# A helical minibinder against the strand surface of a ribbon-helix-helix domain

The starting design was a 70-residue minibinder that laid its second and third helices against the strand surface of the target, a predicted DNA-binding protein from Hyphomicrobiales with a ribbon-helix-helix (RHH) domain. All structures and binding effects described here were computed, and none was measured.

Target sequence: MCKLFINADADLWRTRLKSVRLNGFSTSVRLENLYWRVLEEIAGRDGMSLGQLLARLHGELIETHGDGENFASFLRVCCGRYLMLQLAGEVPRELDRSIRELDADGILAREARRLAPAPRSPQRASASGASLSERPVP

Starting design: SVEAFIREVERFLESGDDDEASLWSYITGILDILDEGDGLSEEQRRELEALKERLEEALEEVYEARERAQ

The two are predicted to dock like this:
């Protein structure tokens, strides 16, 4: 296994700082070139520039978590999830297929089930009283 | 004028000055010009992008030097 990882293209490992306009202010983001390439691929699938994608993701991070701290870490996770979702067959590998048009709710629900611990002999919910009495899956 | 701004950024970079506030001021100015986009030639756009990359490299060096001092 040593050759597969250590002999990868060194440019993928090199970090690059890029300046971007985010929702009315400018900042810098430092990522390895591997991640810049993945983010550019993601942006291109929906006809967005890299800057437009970053501004959207930053806004979503603030809206969900109240601040933009760890933005670089969040971006790396987005890249990793994108690739994992391609492997799972949830995101098409064809680059002319839009991400924004995907069934995000369905994809997220299936991902959550794949990540959940295996259920213990669960009691079947009554069909005649269908409700949320069962423990929700995260 | 865009040409005058380009020459000013070039002079700054050639001076070796690495003042962080100045680096950010020039980066912000380039981002503003590229965002408006009106009247830019293809050559001017390429030149602005190249200058932005050089400013970003200088900014990265400032941050790395700061980290080493800590």
């Amino acid at each position: 296994m040593c050759k597969l990882f250590i002999n990868a293209d060194a440019d993928l490992w090199r970090t690059r700082l890029k300046s971007v306009r985010l929702n009315g202010f400018s900042t810098s983001v430092r990522l390895e070139n591997l991640y810049w390439r993945v983010l550019e691929e993601i942006a291109g699938r929906d006809g967005m520039s890299l800057g437009q994608l970053l501004a959207r993701l930053h806004g979503e991070l603030i809206e969900t978590h109240g601040d933009g701290e760890n933005f670089a870490s969040f971006l790396r996770v987005c890249c990793g999830r994108y690739l994992m979702l391609q492997l799972a067959g949830e995101v098409p590998r064809e680059l002319d297929r839009s991400i924004r048009e995907l069934d995000a709710d369905g994809i997220l629900a299936r991902e959550a089930r794949r990540l959940a611990p295996a259920p213990r002999s669960p009691q079947r919910a009554s069909a005649s009283g269908a409700s949320l009495s069962e423990r929700p899956v995260p | 004028s865009v040409e005058a701004f380009i020459r000013e950024v070039e002079r700054f970079l050639e001076s070796g000055d690495d003042d962080e506030a100045s680096l950010w001021s020039y980066i912000t100015g380039i981002l503003d010009i590229l965002d408006e986009g009106d009247g830019l030639s293809e050559e001017q756009r390429r030149e602005l992008e190249a200058l932005k990359e050089r400013l970003e490299e200088a900014l990265e060096e400032v941050y790395e030097a700061r980290e080493r001092a800590q």

On binder helix 2, W24 rested on target S19, T27 and S28, L31 lay against target V20, and D32 formed a salt bridge with target R21. On helix 3, K52 and E56 hydrogen-bonded to target S19, E60 paired with target R30, and Y63 covered target L17. Each subsequent design was built from, and compared with, the best obtained so far, termed the current lead.

## The polar contacts and their surroundings

The mutation E60K reversed the charge of the binder glutamate that paired with target R30. The predicted outcome for engagement of the target was a loss. The binder could no longer be placed with confidence, probably because a lysine beside the arginine turned attraction into repulsion.

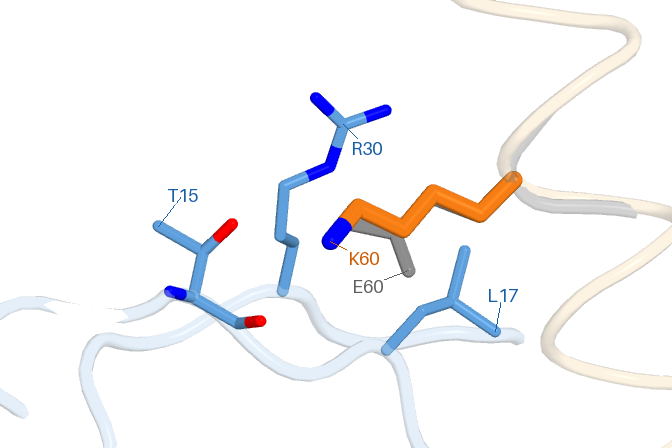
E60K (old side chain gray, new one orange) is laid onto the earlier design's pose, with target T15, L17 and R30 in blue. In every panel, a dashed line is a polar contact in that particular model; a bond that most other predictions lack is treated as absent in the text.

E56M replaced a glutamate that lay along target L17, K18 and S19 and hydrogen-bonded to both the backbone and side chain of S19. The model suggested that this mutation hindered recognition of the target, and it gave no reliable binding arrangement. Methionine has similar reach but presumably could not substitute for the carboxylate as a hydrogen-bond acceptor.

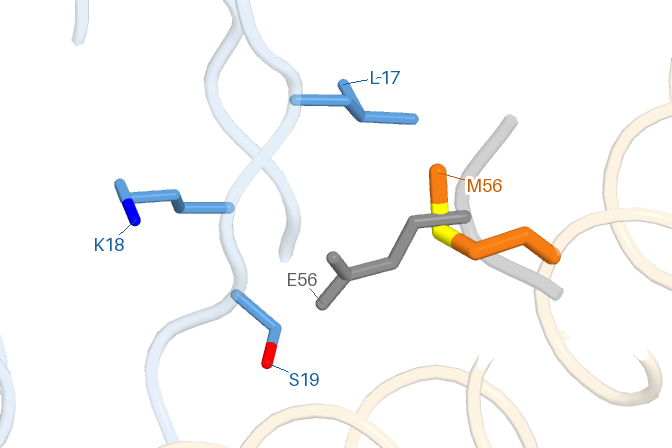
E56M is shown with target L17, K18 and S19.

T28D altered a helix 2 threonine that only grazed target R21 and S26. In the prediction, it appeared to improve binding greatly, and this design became the current lead. The aspartate formed a salt bridge and a backbone hydrogen bond with R21 and a hydrogen bond with S26, while binder E60 settled against target R30. An underused position had apparently gained a group suited to its polar neighbours.

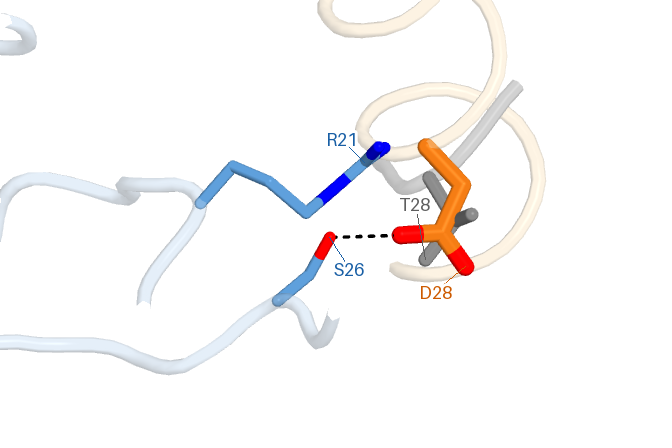
T28D is shown with target R21 and S26.

Y63V removed the aromatic ring that covered target L17. This binder was predicted to be a much weaker hit than the current lead. Valine merely brushed target R30, and binder E60 lost its packing against R30 while gaining a hydrogen bond to the L17 backbone. In this background, the tyrosine's cover of L17 seemed difficult to replace.

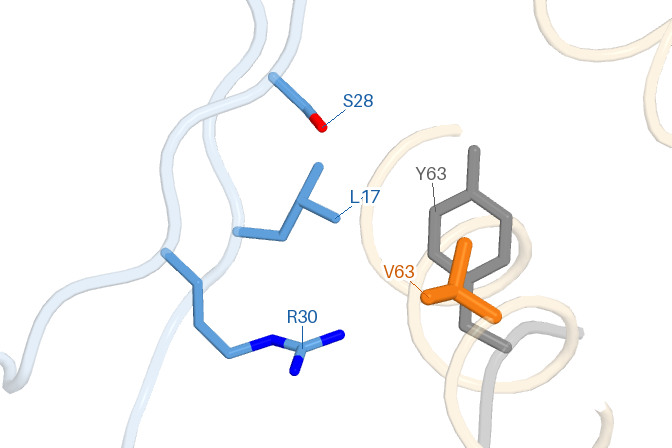
Y63V is shown with target L17, S28 and R30.

D35E and E60A were introduced together. Binder D35 had been paired with target R21, while E60 lay against target L17 and R30 and formed a salt bridge with the latter. Swapping in both was expected to leave a stronger binder, and the pair was carried forward. E35 kept the bridge to R21, A60 still touched L17, and binder E67 took over the pairing with R30. Neither mutation could be credited alone, but position 60 evidently did not have to be acidic.

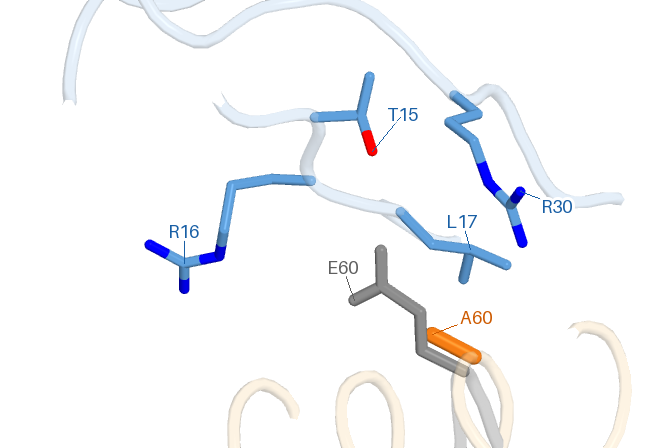
E60A is shown with target T15, R16, L17 and R30.

## The surface around target S19

W24L shrank the tryptophan that spanned target S19, S26, T27 and S28. The computed outcome for engagement was a large loss. Leucine made no lasting contact, and binder K52 and E56 lost their hydrogen bonds to the S19 side chain, although L31 gained contact with target V20. The broad indole ring probably both covered this patch and steadied the nearby polar contacts.

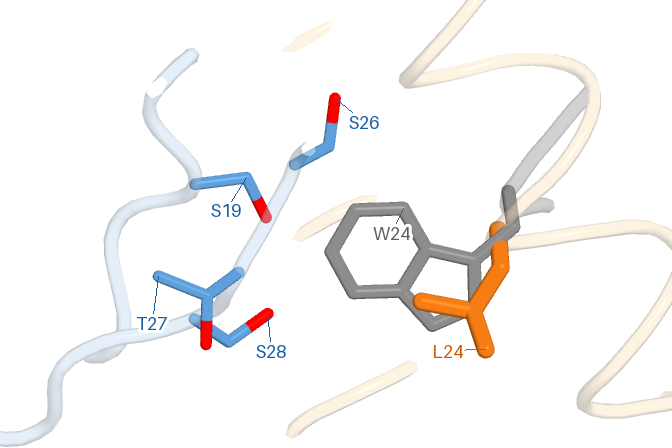
W24L is shown with target S19, S26, T27 and S28.

E56D shortened the acid that ran along target L17, K18 and S19 and hydrogen-bonded to S19. The model suggested that this enhanced recognition, and the design became the current lead. Aspartate made the same contacts as glutamate, so these did not explain the gain. A shorter side chain may have had less flexibility to lose on binding.

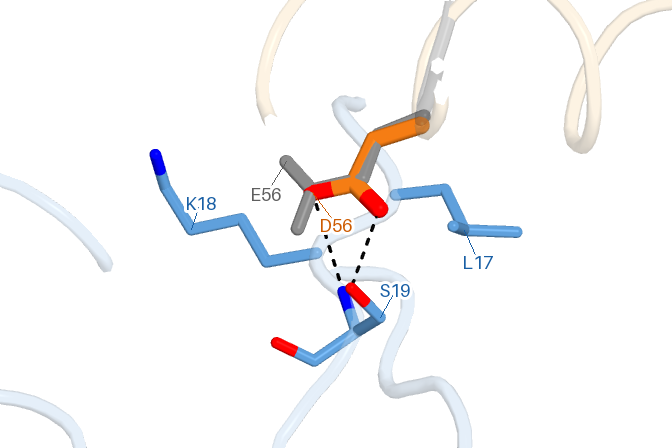
E56D is shown with target L17, K18 and S19.

Y63V was then made in this new background, where the tyrosine still lay on target L17. This time it appeared to have essentially no effect on predicted binding, and the current lead was retained. Valine only skimmed target L17 and R30, and binder D56 lost contact with L17, but binder L59 now rested against it. That substitute hydrophobic contact may explain why the same mutation was tolerated here.

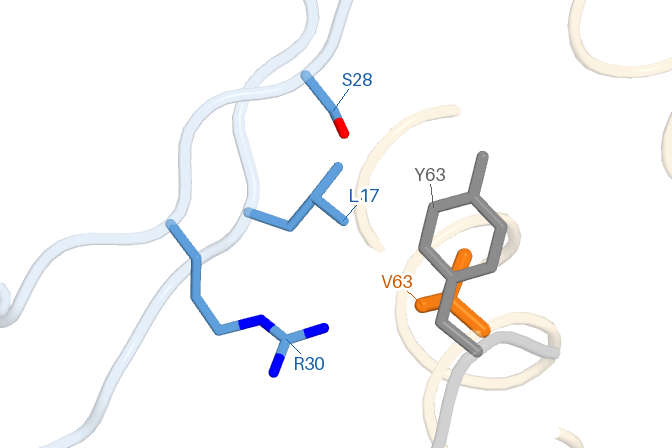
Y63V is shown with target L17, S28 and R30.

D28E lengthened the acid that paired with target R21 and hydrogen-bonded to target S26. The resulting binder was predicted to be comparable to the current lead and was not adopted. Glutamate lay against S26 but made neither polar interaction. The salt bridge thus seemed dispensable, perhaps because other helix 2 acids also engaged R21.

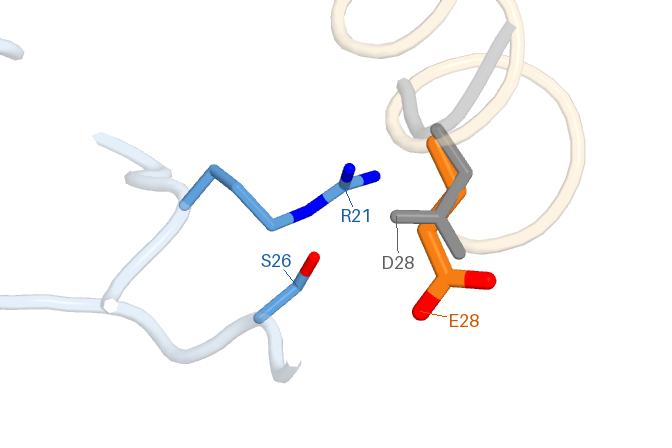
D28E is shown with target R21 and S26.

K52T and D56H together replaced the binder residues that hydrogen-bonded to the backbone and side chain of target S19, with D56 also lying along L17 and K18. Swapping in this pair was predicted to leave a much weaker binder, for which no dependable pose emerged. Threonine may have been too short and histidine a poor stand-in for a carboxylate, but their effects could not be separated.

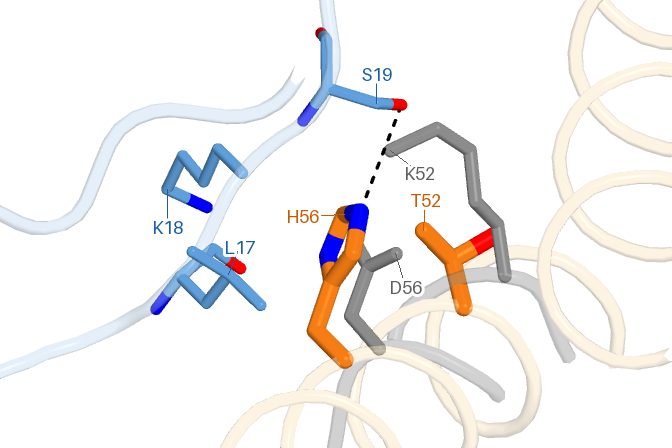
D56H and K52T are shown with target L17, K18 and S19.

D56A and A60S removed the carboxylate bonded to target S19 and added a hydroxyl to the alanine touching target L17. The modelled outcome for engagement was a severe loss, with the binder's position left uncertain. Losing the S19 hydrogen bonds was a plausible cause, consistent with E56M, although a polar serine beside L17 may also have contributed.

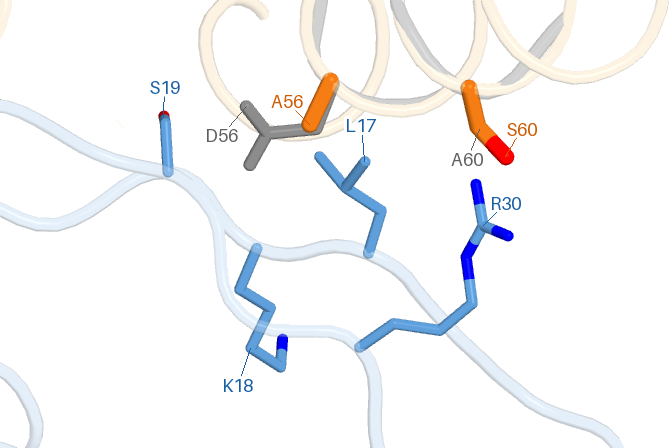
D56A and A60S are laid onto the earlier design's pose, with target L17, K18, S19 and R30.

## Packing along the strands, from L17 to S28

L31Q put an amide in place of the binder leucine, which in the current lead rested on target R21. The model suggested that this greatly hindered recognition, and it found no convincing placement for the binder. Arginine has a hydrocarbon stem beneath its charged tip, and leucine probably suited that surface better than a polar side chain did.

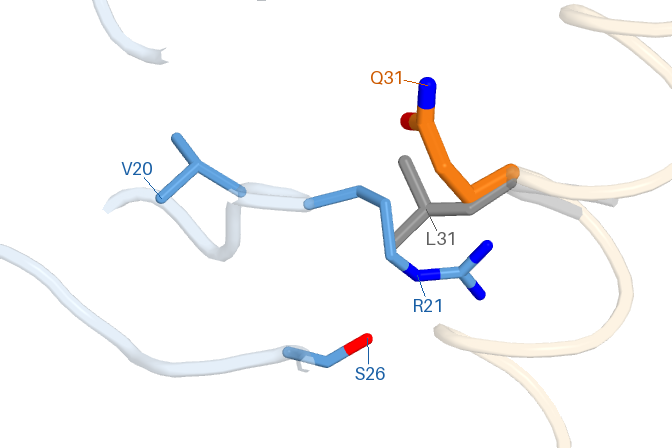
L31Q is laid onto the earlier design's pose, with target V20, R21 and S26.

K52L exchanged the lysine that hydrogen-bonded to target S19 for a hydrophobic residue. It appeared to impair predicted binding severely. Leucine scarcely reached S19, and binder W24 and I27 both lost contact with that serine, while L31 came to lie on target S19 and V20. The lysine's amino group had probably helped to hold both helices in register with the strand.

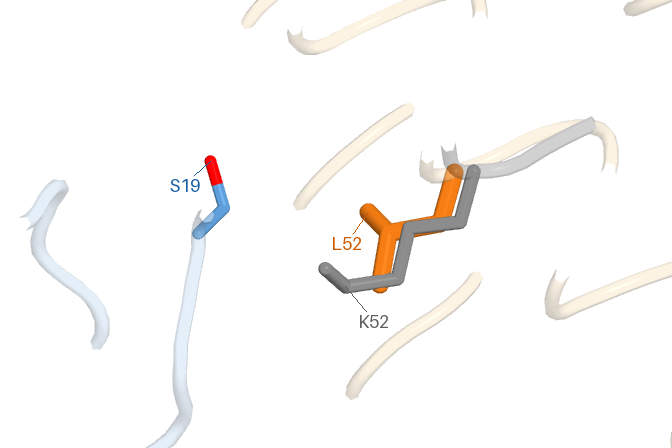
K52L is shown with target S19.

W24Q replaced the ring covering target S19, S26, T27 and S28 with a flexible polar side chain. This binder was a weaker predicted hit than the current lead. Glutamine found no stable partner, binder I27 left S19, D28 lost its bridge to target R21, and L31 shifted from R21 to V20. Hydrogen-bonding capacity apparently could not replace the area of the indole, even on a patch rich in hydroxyls.

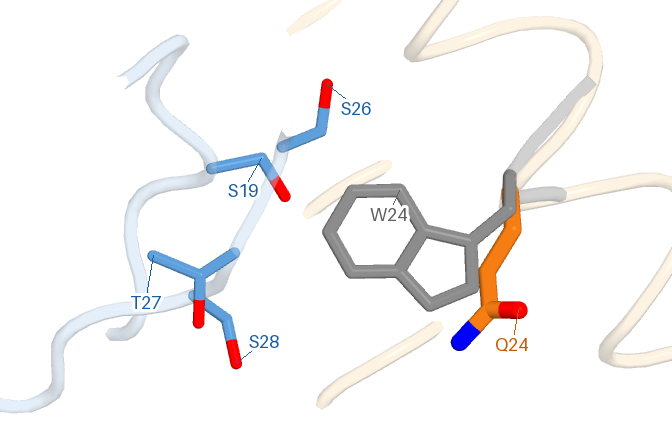
W24Q is shown with target S19, S26, T27 and S28.

D56E and A60V enlarged the aspartate bonded to target S19 and the alanine touching target L17. Swapping in both was expected to leave a far weaker binder. Each position kept its contacts and binder E64 gained a salt bridge with target R30, but binder I27 and L31 lost their hold on S19 and R21, respectively. The added bulk on helix 3 may have displaced helix 2. Glutamate had already been less favourable than aspartate at position 56, and valine was not tested alone.

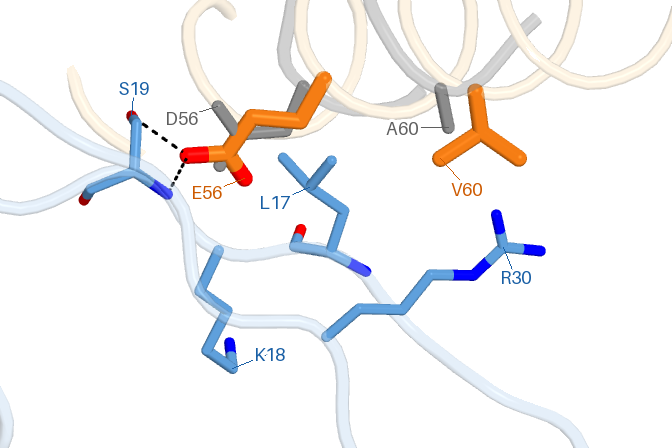
D56E and A60V are shown with target L17, K18, S19 and R30.

D28N and E57D neutralised the aspartate that engaged target R21 and S26 and shortened a glutamate with no persistent target contact. The predicted outcome for engagement was essentially no change, and the pair was not kept. N28 hydrogen-bonded to R21 and S26, including a backbone bond with R21, and D57 formed a salt bridge with target R16. Position 28 again seemed not to need a salt bridge, although the new one at position 57 could have masked a cost.

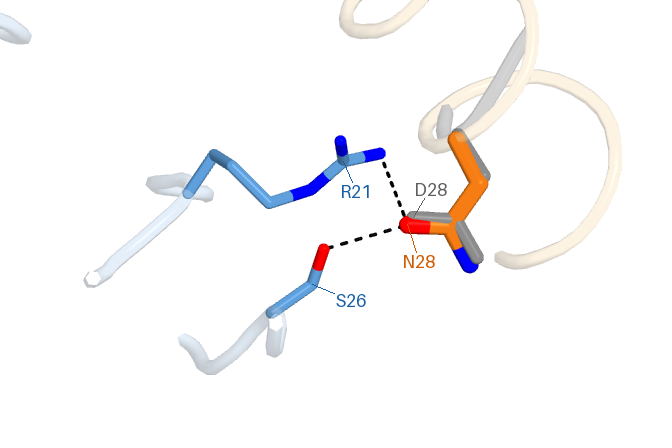
D28N is shown with target R21 and S26.

W24F placed a smaller aromatic ring where tryptophan had covered target S19, S26, T27 and S28. The model suggested that this hindered recognition. Phenylalanine held no consistent contact, binder I27 left S19, K52 lost its bond to the S19 side chain, and L31 moved from target R21 to V20. Aromatic character alone seemed insufficient without the size and shape of the indole.

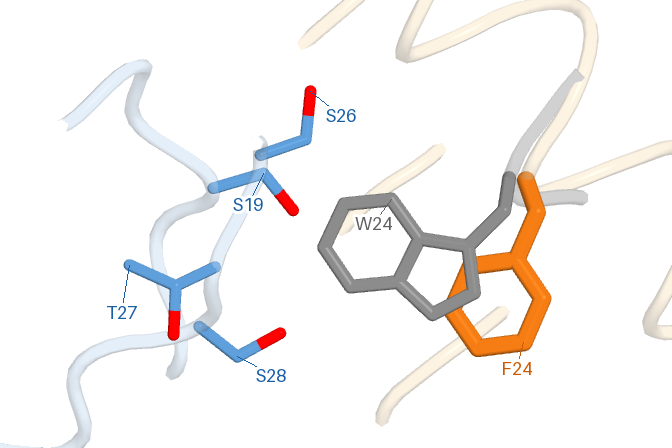
W24F is shown with target S19, S26, T27 and S28.

L31K introduced a positive charge at the leucine lying against target R21. In the prediction, it appeared to impair binding greatly, and no well-defined complex was obtained. As with glutamine, the likely cause was the loss of hydrophobic packing, here perhaps compounded by repulsion from the arginine.

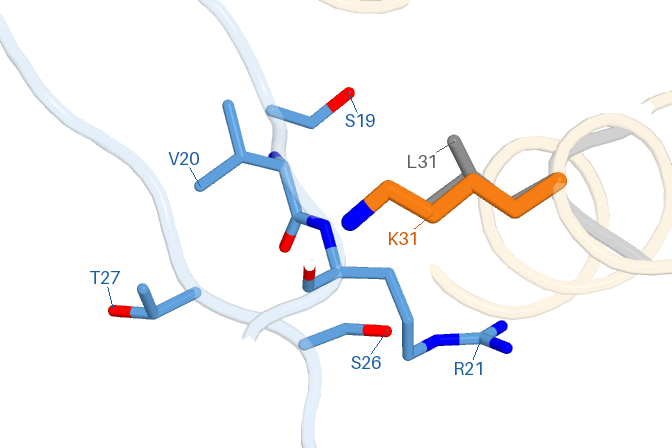
L31K is laid onto the earlier design's pose, with target S19, V20, R21, S26 and T27.

## The interface as a whole

The best design carried T28D, D35E, E56D and E60A. It was predicted to bind far better than the starting design, and its interface was modelled with confidence.

Final design: SVEAFIREVERFLESGDDDEASLWSYIDGILDILEEGDGLSEEQRRELEALKERLDEALAEVYEARERAQ

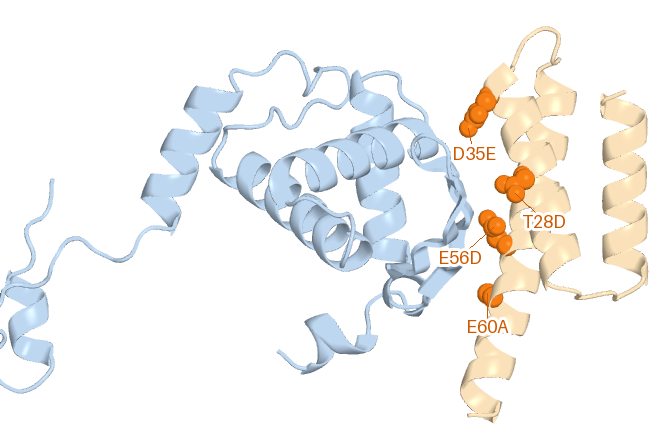
The whole final complex is shown with the target in pale blue, the binder in pale orange and the side chains that differ from the start as orange spheres.

The predictions favoured a binder centred on target S19, with lysine at position 52 and an acid at 56, preferably aspartate, hydrogen-bonding to its backbone and side chain. Beside these, they favoured tryptophan at 24 across target S19 and S26 to S28, with I27 adding contact to S19. Target R21 was best met by leucine at 31, accompanied by acids at 32 and 35. At position 28, aspartate was much preferred to threonine, while glutamate, and asparagine alongside E57D, served about as well. Target L17 appeared to need hydrophobic cover, supplied by A60 and Y63 or, in one background, by L59, leaving E67 to pair with target R30.

The predictions disfavoured smaller side chains at 24, polar or charged ones at 31, and loss of the hydrogen-bonding groups at 52 and 56. They also argued against a positive charge at 60, close to target R30, and against enlarging positions 56 and 60 together.